Changing a nanobody against an Apea-like HEPN domain

The target is an Apea-like HEPN domain-containing protein from Cyanobacteriota: MFLVQDSSLSRENRIKQFLTEEPSLSALLSVIHFEWTLRRAIIAIGTSPNVLVRAKLKNCHGLDKYKDVWKDEVFPNVQLRLPEVVQNWDGLGRAFRLRHRLVHGATSCEPGYARERVDWAIDAANDVRAICIDKNINLDARLPVRRNAKS

The starting nanobody, numbered sequentially, is the first template: DVQLVESGGGSVQAGGSLRLSCAASGKTYSIKGMGWFRQAPGKEREGVAAGLVLYGRTYYADSVKGRFTVSLDNAENTVYLQMNSLKPEDTALYYCAAEKGATLDMLNPAGVDYWGQGTQVTVSS

All structures and binding outcomes here are computed predictions, not laboratory measurements.

Problem 1. Binder Y55 in CDR2 rests against target A130, I131 and D134, and L104 in CDR3 against I133. Do Y to I at position 55 and L to G at 104 make a better or worse predicted binder?

Solution. A much worse one, with no reliable placement on the target. Both changes shrink side chains that cover a helix, which may explain the loss.

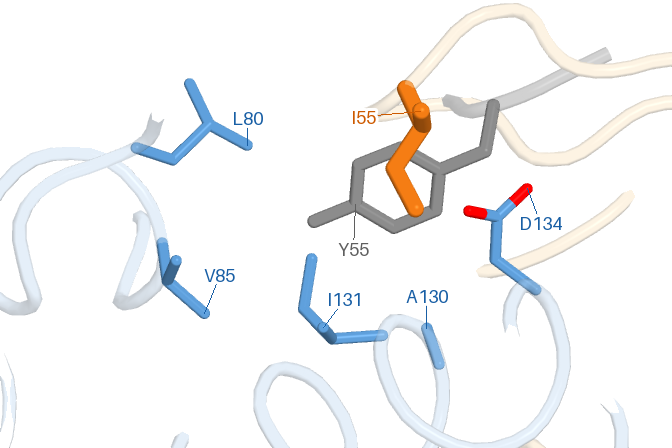
Y to I at 55 near target A130, I131 and D134, with the old side chain gray, the new orange and the target blue. The close-ups each come from a single predicted structure, whose polar contacts are dashed; a bond that most other predictions lack is treated as absent in the text.

Problem 2. In CDR2, R57 lies against target D134 and hydrogen-bonds to its backbone, while Y59 grazes I133. Does predicted binding survive R to L at 57 and Y to M at 59 intact?

Solution. No, it weakens sharply, and the pose becomes uncertain. Leucine offers neither arginine's hydrogen bond nor its positive charge, though either change could be responsible.

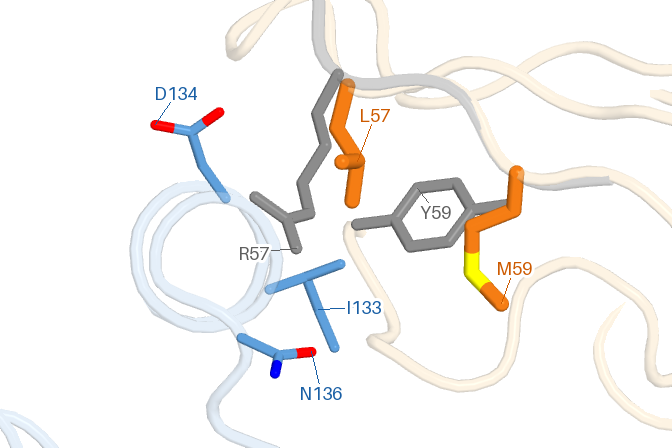
Changes at 57 and 59, overlaid on the template pose near target I133 and D134.

Problem 3. Binder Y55 covers target A130, I131 and D134, and Y59 brushes I133. Is predicted binding tighter or looser after Y to I at 55 and Y to L at 59?

Solution. Far looser, without a dependable pose. Isoleucine at 55 recurs from round 1, suggesting that a purely nonpolar, branched side chain sits poorly beside D134.

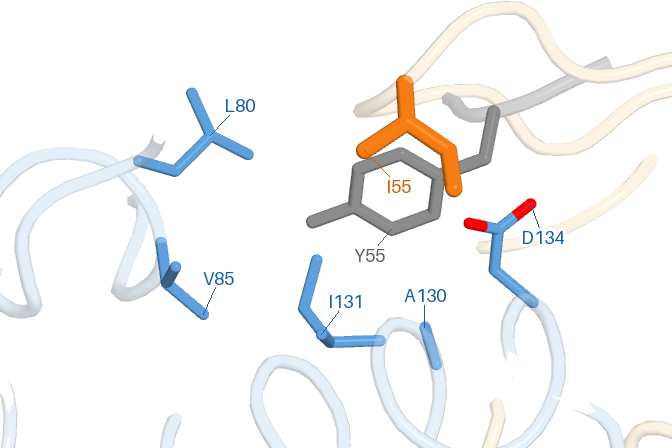
Y to I at 55 near target A130, I131 and D134.

Problem 4. S30 in CDR1 skims target D123, and L52 in CDR2 meets I133 and D134. With S to N at 30 and L to I at 52, is the variant expected to bind better or worse than the template?

Solution. Much worse, and its position is unresolved. Isoleucine branches nearer the backbone than leucine and may fit badly, but its effect is not isolated.

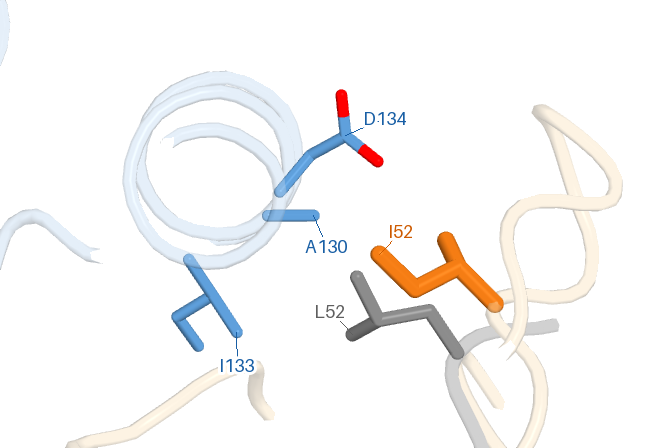
L to I at 52 near target A130, I133 and D134.

Problem 5. Binder L52 and Y55 both touch target D134 and nearby helix residues. Up, down or flat: predicted binding after L to I at 52 and Y to N at 55?

Solution. Steeply down, with no trustworthy pose. Isoleucine at 52 is shared with round 4 and draws suspicion, so this says little about asparagine alone.

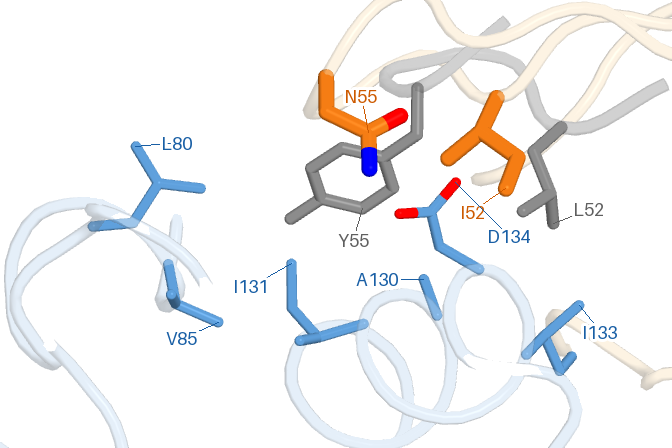
Changes at 52 and 55 near target A130, I131, I133 and D134.

Problem 6. In CDR3, the backbone of A102 hydrogen-bonds to target R129, and L104 touches I133. Is it true that A to T at 102 and L to F at 104 leave predicted binding unaffected?

Solution. No, it rises, and this becomes the template. T102 keeps the backbone bond, reaches target S8, L9 and E12, and hydrogen-bonds to E12. F104 spreads over R129, A130 and I133. A hydroxyl suits the glutamate and a broad ring suits the nonpolar patch, so both may contribute.

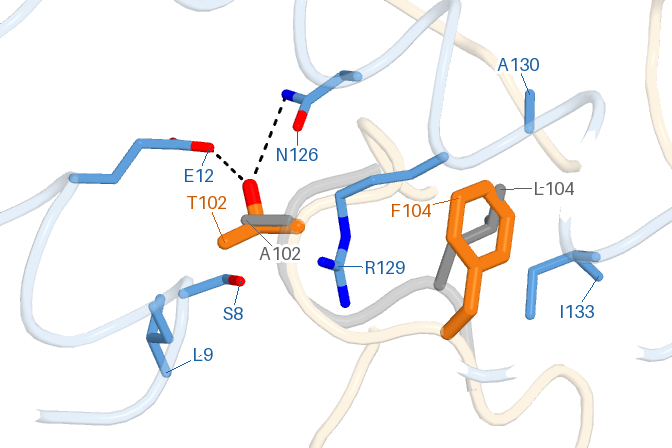
Changes at 102 and 104 near target S8, L9, E12, R129, A130 and I133.

Problem 7. K32 in CDR1 forms salt bridges with target D123 and D127 and touches N126, while T103 in CDR3 meets L9. Do K to L at 32 and T to V at 103 make a better or worse predicted binder?

Solution. A far worse one, which cannot be placed with confidence. Valine roughly preserves threonine's shape, so the lost lysine charge is the likelier cause.

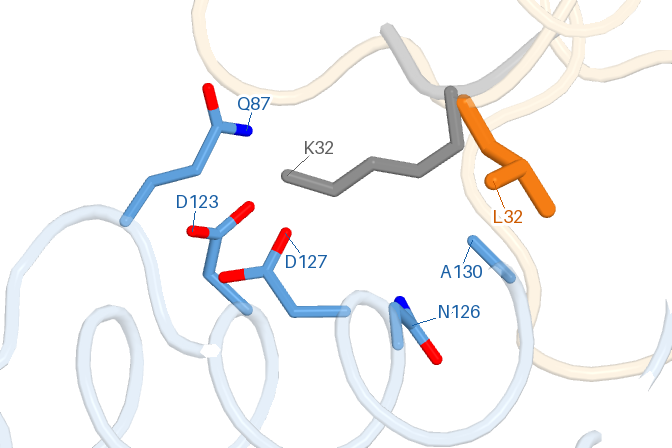
K to L at 32, overlaid on the template pose near target D123, N126 and D127.

Problem 8. Binder K32 pairs with target D123 and D127, and T102 hydrogen-bonds to E12 and R129. Does predicted binding survive K to N at 32 and T to V at 102 intact?

Solution. No, it falls heavily, leaving the pose in doubt. Asparagine lacks the charge and valine the hydroxyl, so each plausibly removes a partner for acidic target residues.

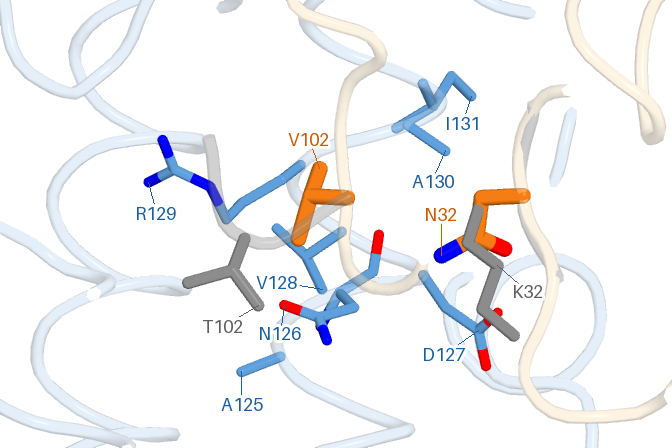
Changes at 32 and 102, overlaid on the template pose near target N126, D127 and R129.

Problem 9. Binder K32 bridges target D123 and D127. K100 in CDR3 sits near the like-charged target K16 and makes a backbone hydrogen bond to N126. Is predicted binding tighter or looser after K to T at 32 and K to H at 100?

Solution. Much looser, with no credible pose. Losing K32 again seems sufficient explanation, leaving histidine's effect unknown.

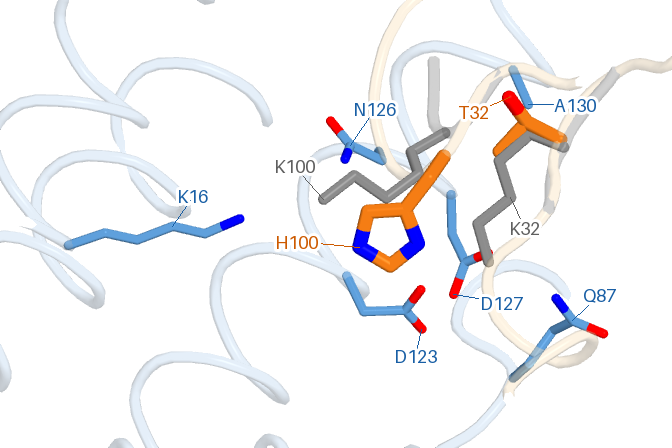
Changes at 32 and 100, overlaid on the template pose near target K16, D123 and D127.

Problem 10. In CDR3, G101 and T102 make backbone hydrogen bonds to target R129, and T102 also meets S8, L9 and E12. With G to F at 101 and T to K at 102, is the variant expected to bind better or worse than the template?

Solution. Far worse, and no clear pose emerges. The larger side chains may crowd the site, and lysine brings positive charge near R129.

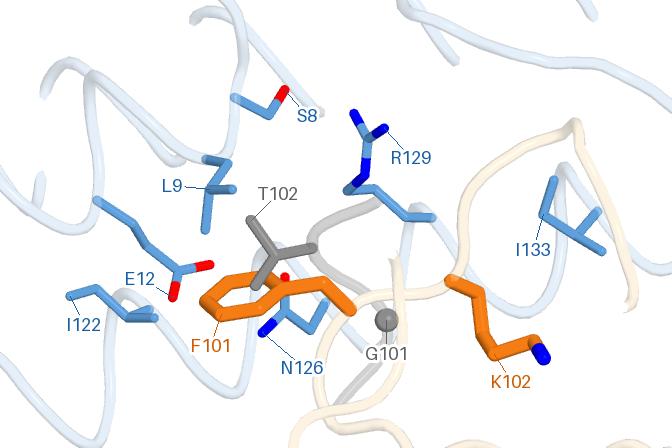
Changes at 101 and 102, overlaid on the template pose near target E12, R129 and I133.

Problem 11. Binder G101 offers only a backbone hydrogen bond to target R129. Up, down or flat: predicted binding after G to L at 101?

Solution. Up, giving a new template. L101 keeps that bond and settles against target A130 and I133, while binder F104 shifts from R129 and A130 to the loop residues N136, I137 and N138. Leucine probably fills nonpolar space that glycine leaves empty.

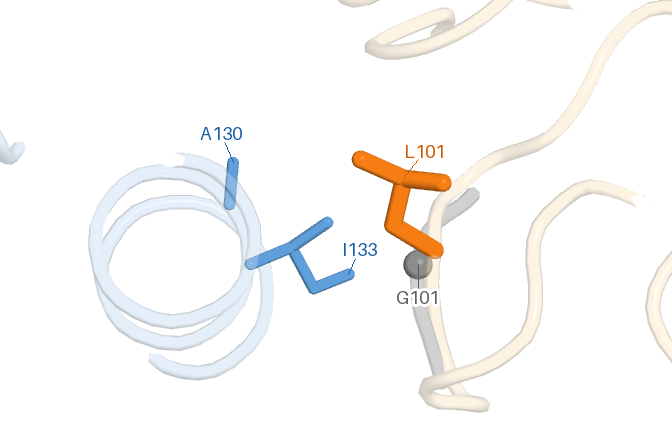
G to L at 101 near target A130 and I133.

Problem 12. Binder S30 lightly touches target D123, and R57 hydrogen-bonds to the D134 backbone. Is it true that S to N at 30 and R to F at 57 leave predicted binding unaffected?

Solution. No, it drops greatly, and the placement is unreliable. As in round 2, a nonpolar residue replaces arginine beside an aspartate, a likely mismatch. However, N30 also appears in the round 4 loss.

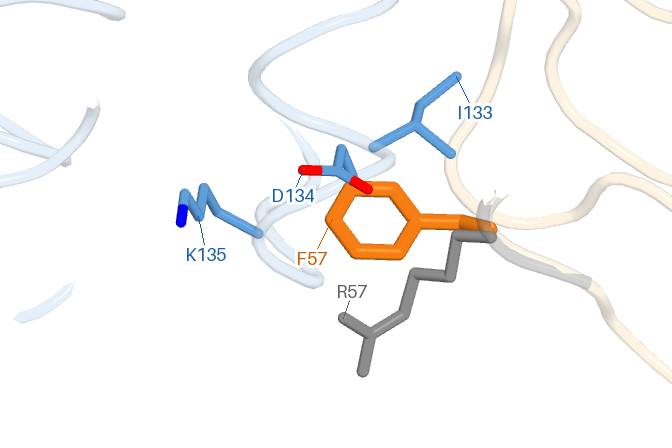
R to F at 57, overlaid on the template pose near target I133, D134 and K135.

Problem 13. Binder Y55 now covers target L80, A130, I131 and D134, and K100 remains near target K16. Do Y to N at 55 and K to H at 100 make a better or worse predicted binder?

Solution. A better one, and both changes enter the template. N55 hydrogen-bonds to target D134, and H100 just brushes N126. Binder R57 gains a salt bridge to D134, L52 trades I133 for A130, and L54 trades Q87 for I131. Better pairing with D134 and less repulsion from K16 may both help. The losses in rounds 5 and 9 therefore probably reflect the accompanying changes, although the template also differs.

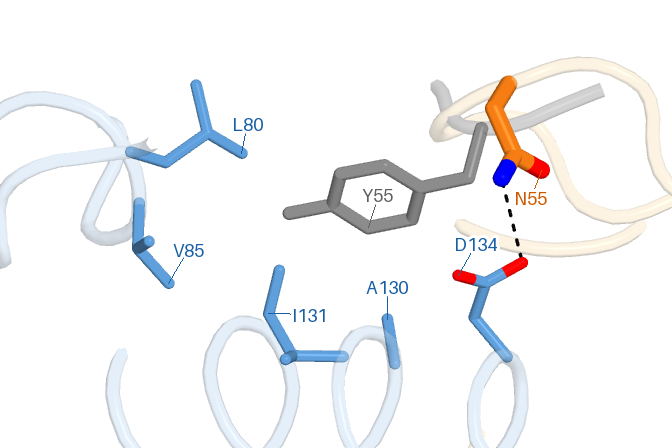
Y to N at 55 near target L80, A130, I131 and D134.

Problem 14. Binder L101 sits against target A130 and I133. Does predicted binding survive L to M at 101 intact?

Solution. No, it weakens severely. M101 touches I133 and makes a backbone hydrogen bond to R129, but misses A130. Binder F104 leaves I133, and K32 loses packing against D123. The unbranched, flexible methionine may support the interface less well.

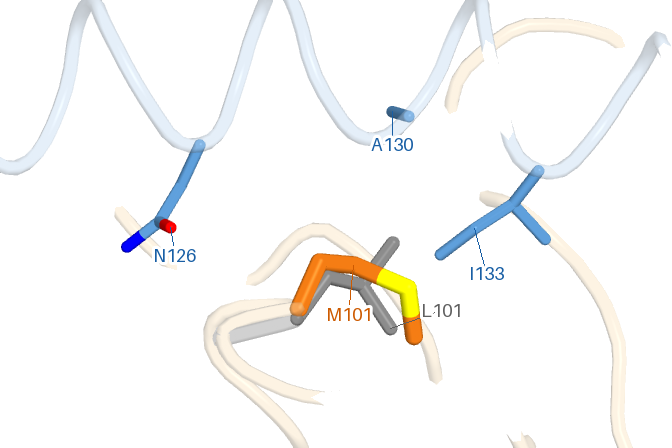
L to M at 101 near target N126, A130 and I133.

Problem 15. Binder K32 pairs with target D123 and D127, and N55 hydrogen-bonds to D134. Is predicted binding tighter or looser after K to N at 32 and N to Y at 55?

Solution. Far looser. N32 hydrogen-bonds to target Q87 and D127 and touches A130. Y55 again covers A130, I131 and D134, while binder L52 returns from A130 to I133 and L54 leaves I131. These contacts apparently cannot replace the salt bridges and the N55 bond.

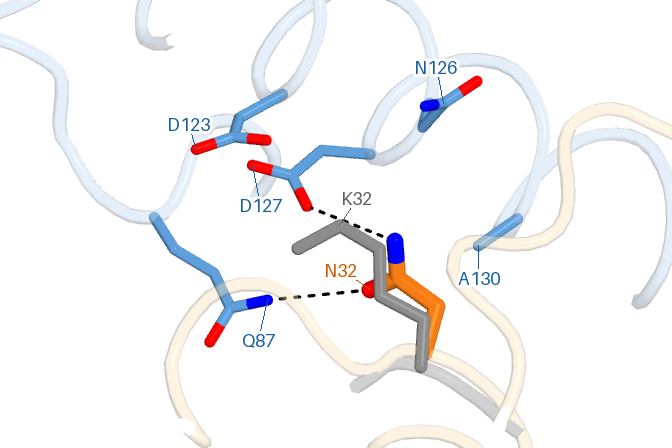
K to N at 32 near target Q87, D123, D127 and A130.

Problem 16. Binder K32 lies along target N126 and forms salt bridges with D123 and D127. With only K to N at 32, is the variant expected to bind better or worse than the template?

Solution. Much worse, with no convincing pose. This change suffices on its own, supporting the inference that the aspartates need a long, positively charged partner.

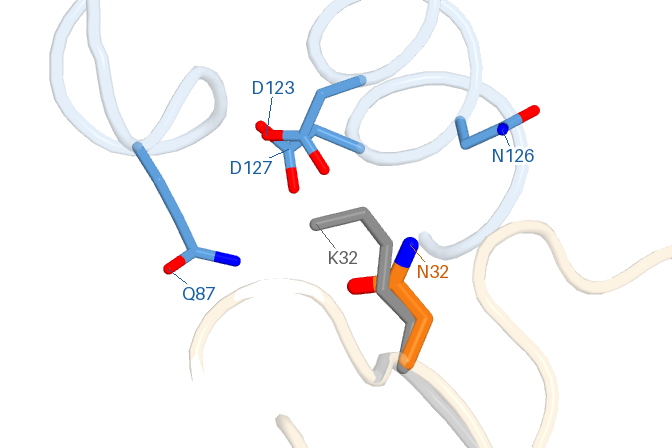
K to N at 32, overlaid on the template pose near target D123, N126 and D127.

Problem 17. Binder L101 covers target A130 and I133. Up, down or flat: predicted binding after L to I at 101?

Solution. Down, though less than with methionine, so the template stands. I101 touches target R129 and I133 and makes a backbone hydrogen bond to R129, while binder M106 reaches I133. Like methionine, isoleucine misses A130, suggesting that leucine's shape matters here.

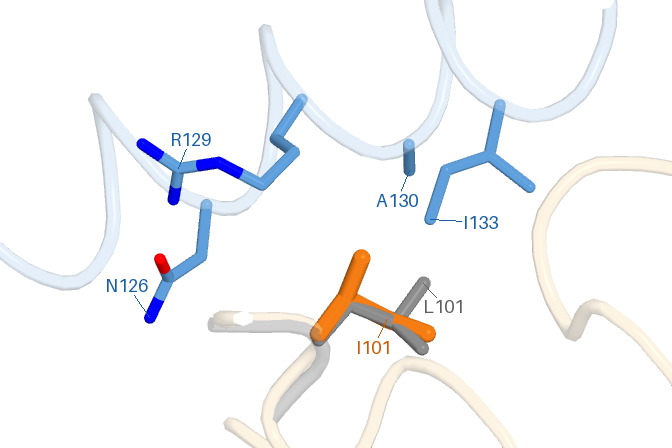
L to I at 101 near target R129, A130 and I133.

The best design comes from round 13. It carries N55, H100, L101, T102 and F104, has a confidently modelled interface, and is predicted to bind far better than the start.

Its sequence is: DVQLVESGGGSVQAGGSLRLSCAASGKTYSIKGMGWFRQAPGKEREGVAAGLVLNGRTYYADSVKGRFTVSLDNAENTVYLQMNSLKPEDTALYYCAAEHLTTFDMLNPAGVDYWGQGTQVTVSS

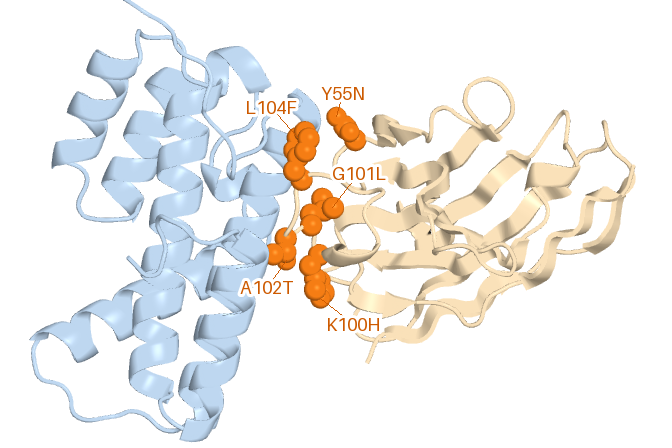
The final complex, with the target pale blue, the binder pale orange and changed side chains as orange spheres.

The predictions favor polar partners for the target's acidic residues: K32 for D123 and D127, N55 and R57 for D134, and T102 for E12. They favor well-fitted nonpolar side chains alongside: L101 on A130 and I133, L52 on A130, L54 on I131, and F104 on I133 and the following loop. Histidine at 100 may ease repulsion from target K16.

The clearest things to avoid are losing lysine at 32 and replacing leucine at 101 with methionine or isoleucine. Isoleucine at 52 or 55, nonpolar residues at 57, and valine or lysine at 102 also look unfavorable, though each is tested only alongside another change.